Mutating a minibinder against methylated-DNA--[protein]-cysteine S-methyltransferase

The target is methylated-DNA--[protein]-cysteine S-methyltransferase from Alphaproteobacteria.

Target sequence: MIAVSSRSHLHLLEFIDRKGLPSELKRLQITLKERIGIGRLPPSEQAAEELSHYFAARSSLFQTPLALSGSPFTQQVWHALRQIPAGETRSYSEVAREIGRPQATRAVARANGANQIALMIPCHRVIGADGSLTGYGGGLWRKQRLIEIERKLKERHQDQANGISA

Starting minibinder sequence: GWVRFEFRHGRRRIVVRRNVPPERAEATFENLLEVLRVIFNDDRVRPTRRPRAAPPPPDGAPSIFHLEIRPLGADDDGDVEQQ

Predicted starting complex, target first:
């Protein structure tokens, strides 16, 4: 994956082979009125550690501070996505209803697709009402794999919940 | 598996190692080239080699390519290697 951070916040986390990633970085530079260079800062190091635990199916906990850039509506959608537990899914219409905008299903889908911070904003947990994966910026094969990882996480978490958490 | 990507920008050599499926290596290479052209603001970033299999990095570095937000004009002229 590729990560863009300031000293205090993660601004982007994305799959390195995602189509449109160069354009996304260019837009981020314009929005921030700053340059992006090669370098390692504390938020991206924290993200790397948290992702290592995630892909090992040990934890879905992400505490890396996020800097979100988007319209108020888009940020409302992203906050609602963050409430979806690992191992669960929602439809686009369920998300639209949850944010008090039941007629905004297509706009929710656009906001879901505009996600700058893969995994930590869990847009992969939103699927079609018929259970179809529909789309994912990282590819449907990856969306399917992420949902499977999170089912394993949920199983491990339930087994561990019968004892005292560390 | 681990794949080595290598690019040149002027006198600067950029080496990036990633653990990617072999079938993803070419798409990853093309995106990395364009990413580097954006962050250097220069289309003269050139691949030096085709992507090839590489041993794992010595210190087990994470599979993240780290970028940072910088003040304008704070470019680095030195070689870059990330895993």
């Amino acid at each position: 994956m590729i990560a863009v951070s300031s000293r205090s916040h993660l601004h982007l986390l994305e799959f390195i082979d995602r189509k449109g990633l160069p354009s996304e970085l260019k837009r981020l530079q314009i929005t921030l009125k700053e340059r992006i260079g090669i370098g390692r800062l504390p938020p991206s190091e924290q993200a790397a550690e948290e992702l290592s635990h995630y892909f090992a199916a040990r934890s879905s906990l992400f505490q890396t501070p996020l800097a979100l850039s988007g319209s108020p509506f888009t940020q409302q959608v992203w906050h609602a996505l963050r409430q979806i537990p690992a191992g669960e899914t929602r439809s686009y219409s369920e998300v639209a209803r949850e944010i008090g905008r039941p007629q905004a299903t297509r706009a929710v889908a656009r906001a879901n697709g505009a996600n700058q911070i893969a995994l930590m904003i869990p847009c992969h947990r939103v699927i079609g009402a018929d259970g179809s994966l529909t789309g994912y910026g990282g590819g449907l094969w990856r969306k399917q794999r992420l949902i499977e990882i999170e089912r394993k996480l949920k199983e491990r978490h339930q087994d561990q919940a019968n004892g005292i958490s560390a | 598996g681990w794949v080595r990507f290598e690019f040149r920008h002027g006198r600067r050599r950029i080496v990036v190692r990633r653990n990617v499926p072999p079938e993803r290596a070419e798409a990853t290479f093309e995106n990395l080239l364009e990413v580097l052209r954006v962050i250097f603001n220069d289309d003269r970033v050139r691949p030096t080699r085709r992507p090839r299999a590489a041993p794992p990095p010595p210190d087990g570095a994470p599979s993240i390519f780290h970028l940072e937000i910088r003040p304008l004009g704070a470019d680095d002229d030195g070689d870059v290697e990330q895993q």

All structures and binding outcomes here are computational estimates, and none has been measured.

The first mutant makes I69V in the starting design, which serves as the baseline until a mutant improves on it. Binder I69 sits in strand 3, touches target V4, S5, S6, H11, L32 and E34, and shares a backbone hydrogen bond with S5. The mutation is predicted to be neutral. Valine keeps that bond and still meets target S6, L32 and E34, but it is a carbon shorter and no longer reaches V4 or H11. Those contacts appear dispensable, and the baseline stays as it is.

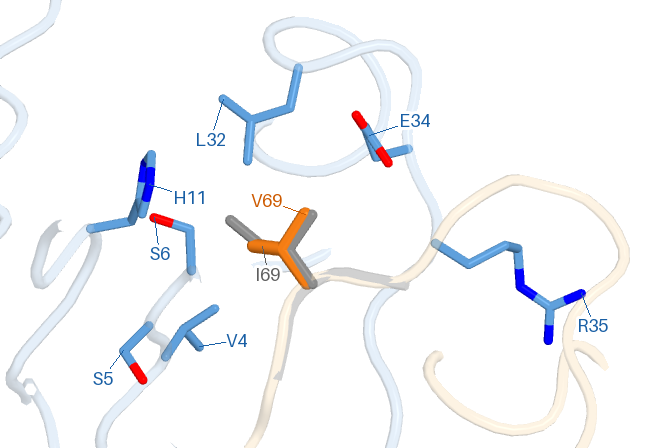
Binder I69V near target V4, H11, L32 and E34, with the old side chain in gray, the new one in orange and target residues in blue. Dashes in these pictures mark polar contacts in a single prediction; the text follows the consensus of the predictions, so the two can differ.

I69L replaces the same isoleucine, lying against target V4, H11 and L32, with its isomer. This too is predicted to be neutral and is not kept. Leucine has the same partners, while binder L72 gains contact with target K33 and binder L67 loses target L25. The site seems to accept aliphatic side chains of different shapes.

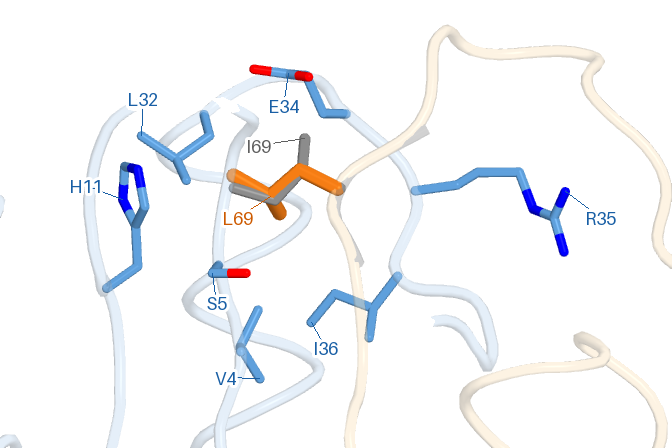
Binder I69L beside target V4, H11, L32 and I36.

The next mutant pairs E68T with R70N in strand 3. Binder E68 bonds backbone to backbone with target G37 and touches G39 and L41. Binder R70 pairs likewise with target R35, rests against G37 and hydrogen bonds to the I38 backbone. Together the mutations are predicted to make no appreciable difference, and neither is adopted. Threonine adds contact with target R40, while asparagine retains only the bond to R35. Both backbone pairings survive, which may explain why shorter side chains are tolerated.

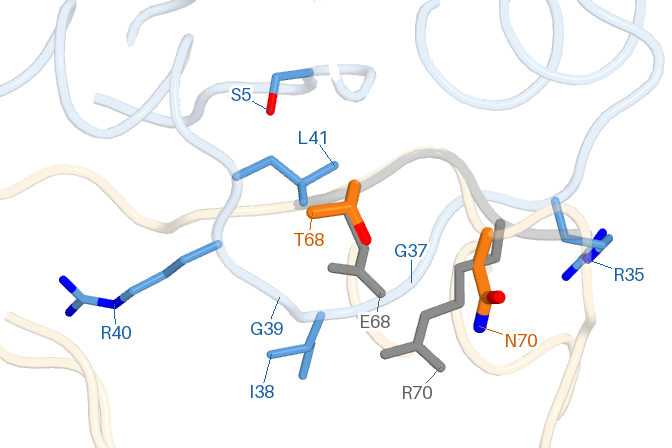
Binder E68T and R70N along target R35, G37, I38, G39, R40 and L41.

H66Q changes a strand 3 histidine that pairs with the backbone of target G39, touches R40 and S44, and hydrogen bonds to S44. The predicted effect is neutral, so histidine stays. Glutamine holds the backbone pairing and the same neighbours but loses the bond to target S44, suggesting that this bond contributes little.

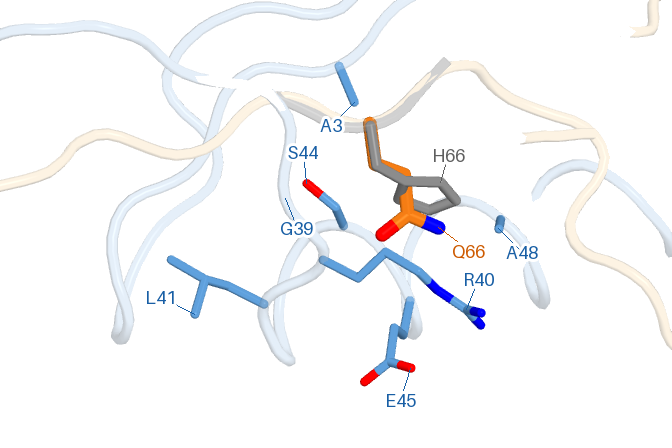
Binder H66Q next to target G39, R40 and S44.

R24L and I64V are tried together. Binder R24, in helix 1, forms a salt bridge with target D17 and leans on W141, and binder I64, in strand 3, contacts target A3, A48 and L51. The pair is predicted to be neutral and is set aside. Leucine still meets target W141 but cannot form the salt bridge, and valine reaches only A48. New contacts, from binder V35 to target I2 and from binder H66 to target E45, may offset the losses, or the lost interactions may simply be weak.

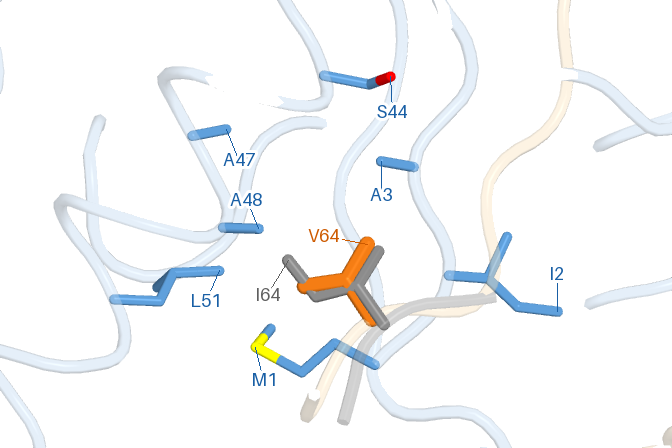
Binder I64V, from the double mutant with R24L, near target A3, A48 and L51.

I64V is then made alone, shortening the side chain that faces target A3, A48 and L51. The prediction is again neutral, leaving the baseline unchanged. Valine keeps only target A48, and elsewhere binder N31 loses its interactions with target D17, while binder R18 gains target I16 and binder P62 gains target F55. The extra reach of isoleucine does not seem necessary here.

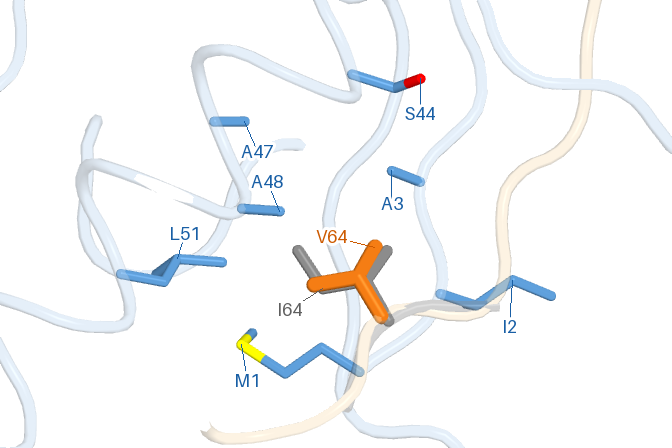
Binder I64V alone, facing target A3, A48 and L51.

Another mutant combines R18Q with I69L. Binder R18, in strand 2, only grazes target M1 and I16, while binder I69 lies among target V4, S5, S6, H11, L32 and E34. The combination is predicted to be beneficial, and both mutations enter the baseline. Glutamine hydrogen bonds to the backbone of target M1 and settles against I16, leucine keeps the partners of isoleucine, and binder P21 gains target W141. Since I69L alone is neutral, the gain points to R18Q, although it could depend on having the leucine too. A shorter, uncharged amide plausibly fits beside a hydrophobic residue better than arginine does, while still offering a hydrogen bond.

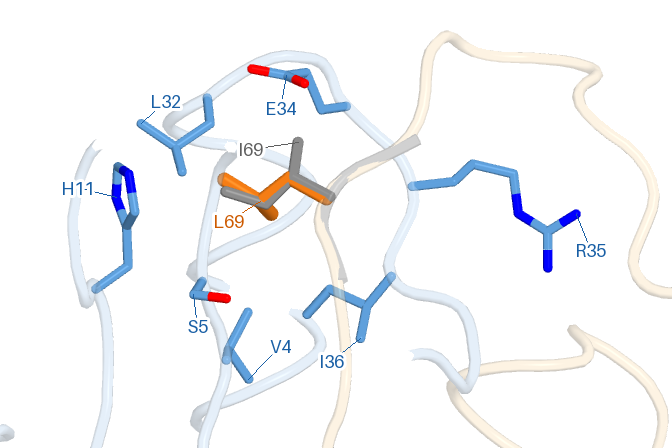
Binder I69L, from the double mutant with R18Q, among target V4, H11, L32 and E34.

On this baseline, I39S is paired with L67M. Binder I39, in helix 1, touches target I36 and I38. Binder L67, in strand 3, touches target I2, V4, I36 and I38 and pairs with the backbones of A3, S5 and G39. The mutant is predicted to be neutral and is not carried forward. Serine trades hydrophobic contact for hydrogen bonds with target R35 and I36. Methionine preserves the interactions of leucine and adds target G37, and binder L36 now meets target I38. The hydrophobic patch thus stays covered, which may make up for the missing isoleucine.

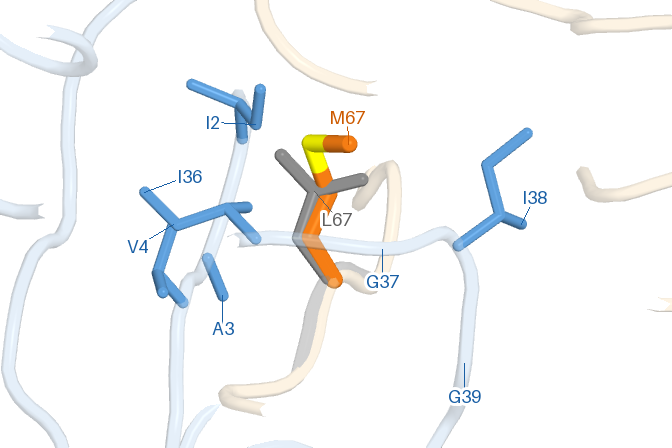
Binder L67M, from the double mutant with I39S, against target I2, V4, I36 and I38.

Q83I alters the binder's C-terminal residue, which has no stable contact with the target. It is predicted to have little effect, and glutamine remains. Isoleucine only brushes target R40, probably too lightly to matter. Contacts also appear elsewhere, including a hydrogen bond from binder D59 to target S52, without shifting the outcome.

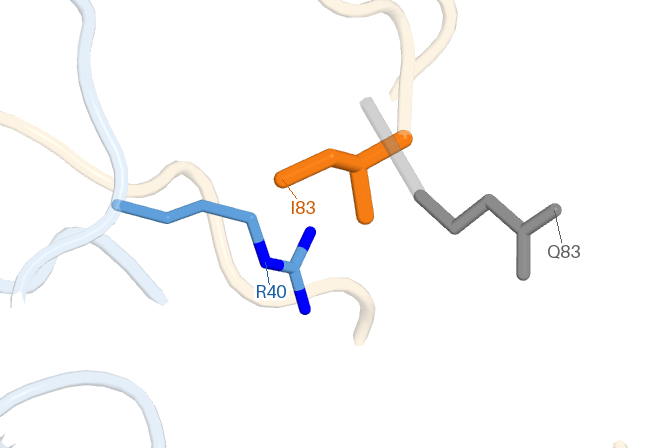
Binder Q83I with target R40.

N31T replaces a helix 1 asparagine that hydrogen bonds to the backbones of target I16 and R18 and touches P22. The change is predicted to be neutral, so the baseline keeps asparagine. Threonine gives up those bonds and lies against target L21 and P22. Its nonpolar contact may roughly balance the lost polar interactions.

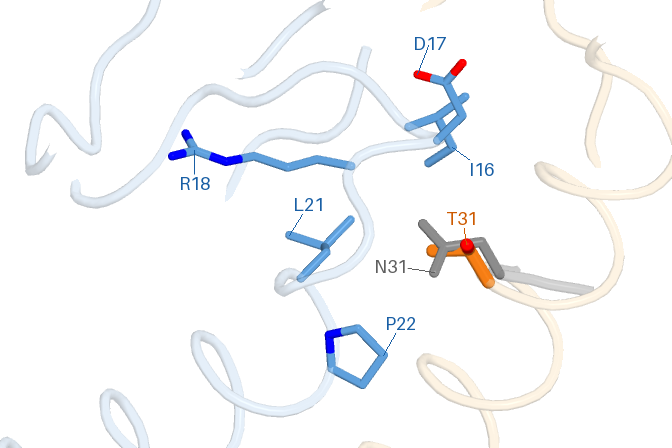
Binder N31T near target I16, R18, L21 and P22.

L69R puts a charge where the strand 3 leucine meets target V4, S5, S6, H11, L32 and E34. A neutral effect is predicted, and leucine is retained. Arginine keeps the backbone bond to target S5, hydrogen bonds to H11 and forms a salt bridge with E34. However, it loses target V4, and binder I39 loses target I36 and I38. The new polar bonds may only repay those losses and the cost of taking a charge partly out of water.

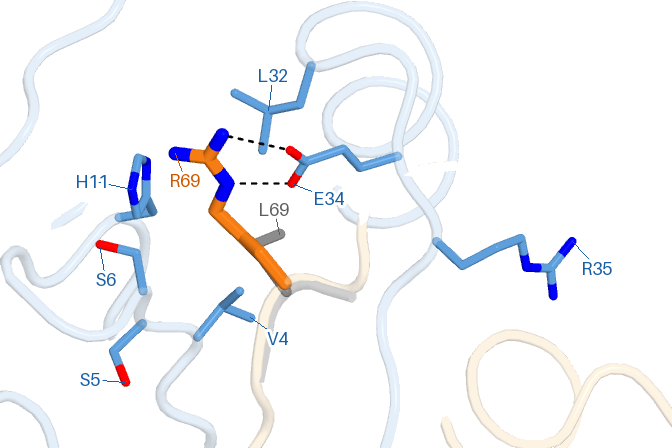
Binder L69R among target V4, H11, L32 and E34.

R70H changes the strand 3 arginine that pairs with the backbone of target R35, touches G37 and hydrogen bonds to the I38 backbone. This mutation is predicted to be beneficial and joins the baseline. Histidine keeps only the pairing with target R35, so its own contacts do not explain the gain. Elsewhere, binder F5 and V16 reach target I16, and binder R12 meets target I38 as binder I39 leaves it. The binder may be seating itself better, though the same I16 contacts appear in the neutral L69R mutant. Nor is removing arginine clearly enough, since R70N brings no gain alongside E68T.

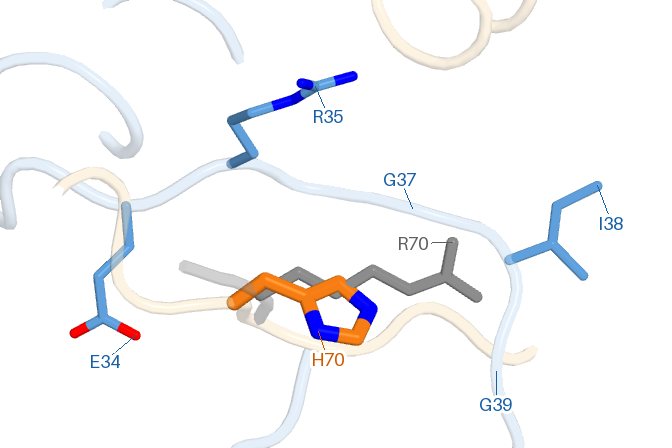
Binder R70H beside target R35, G37 and I38.

E68L removes the charge from a strand 3 residue that pairs with target G37 and touches I38, G39 and L41. It is predicted to be deleterious, and glutamate stays. Leucine keeps all those partners, so the local contacts offer no clear cause. Some contacts form elsewhere, but binder F5 and V16 lose target I16 and binder R12 loses target I38, undoing the contacts gained with R70H. Given that threonine is tolerated in the earlier double mutant, this position may prefer a polar side chain.

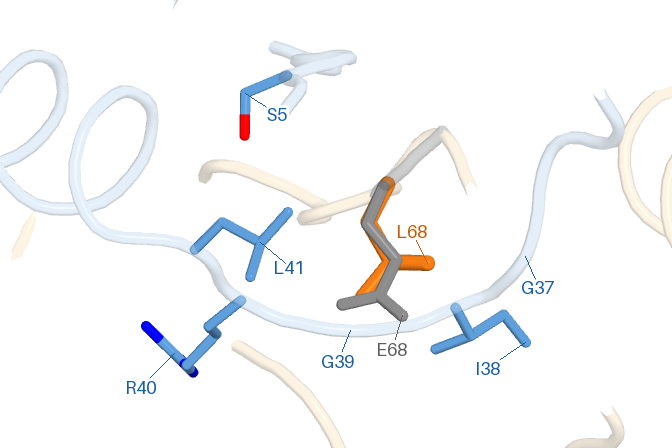
Binder E68L alongside target G37, I38, G39 and L41.

L72M lies in the loop after strand 3, where leucine shares a backbone hydrogen bond with target K33 and touches K33 and E34. The predicted effect is deleterious, and the mutation is dropped. Methionine extends to target R35, but the backbone bond disappears. Binder Q18 also loses its contact with target F15 and its hydrogen bonds to I16 and D17. These losses probably outweigh the added reach.

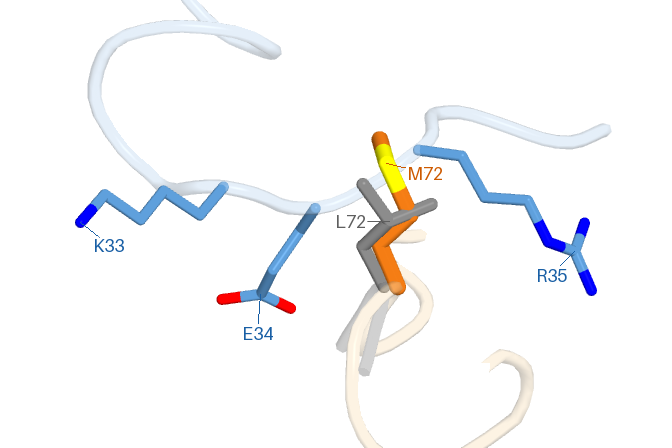
Binder L72M next to target K33, E34 and R35.

F65L replaces a strand 3 phenylalanine that pairs with the backbones of target M1 and A3 and contacts I2 and I38. The mutation is predicted to be beneficial and becomes part of the baseline. Leucine keeps the backbone bonds and target I2, and it gives up I38, which binder I39 now touches again. The smaller side chain may leave helix 1 more room to settle against the target.

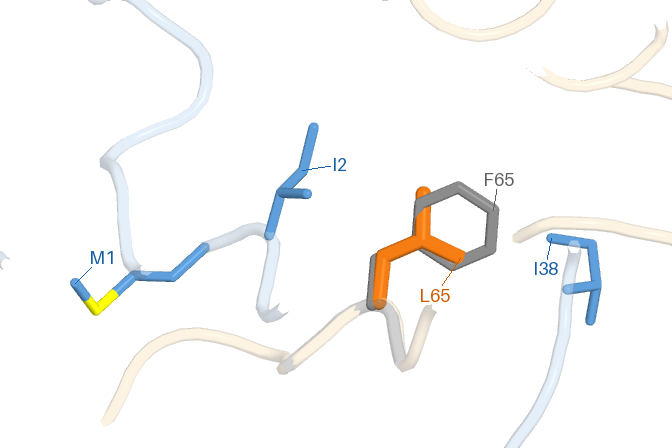
Binder F65L near target M1, I2 and I38.

The best design overall carries R18Q, F65L, I69L and R70H. It is predicted to be far better than the starting design, and its interface is modelled with confidence.

Final sequence: GWVRFEFRHGRRRIVVRQNVPPERAEATFENLLEVLRVIFNDDRVRPTRRPRAAPPPPDGAPSILHLELHPLGADDDGDVEQQ

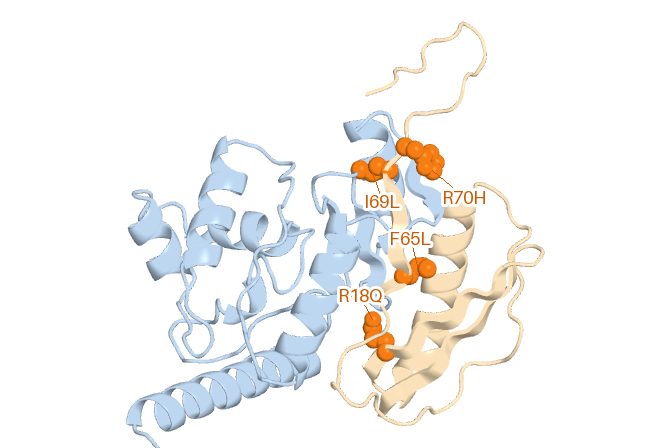
The whole final complex, with the target in pale blue, the binder in pale orange and the side chains changed by R18Q, F65L, I69L and R70H as orange spheres.

The predictions favor a binder whose strand 3 pairs through its backbone with target M1, A3 and S5 on one side and R35, G37 and G39 on the other. Along that strand, they prefer leucine to phenylalanine at binder position 65 and accept leucine or methionine at 67, against the hydrophobic patch of target I2, V4, I36 and I38. Histidine is preferred to arginine at binder position 70, and a polar residue appears best at 68. Binder positions 64, 66 and 69 tolerate the substitutions tried.

Beyond the strand, the models favor glutamine at binder position 18, bonding to the target backbone, with nonpolar binder F5, V16 and L32 around target I16. Helix 1 supplies aliphatic V35, V38 and I39 to the target surface around P22, L25, I36 and I38. The changes to avoid are leucine at binder position 68 and methionine at 72, where leucine is preferred. A new salt bridge to target E34 or a hydrophobic binder C-terminus brings no predicted gain, so an added contact is best judged by what happens across the whole interface.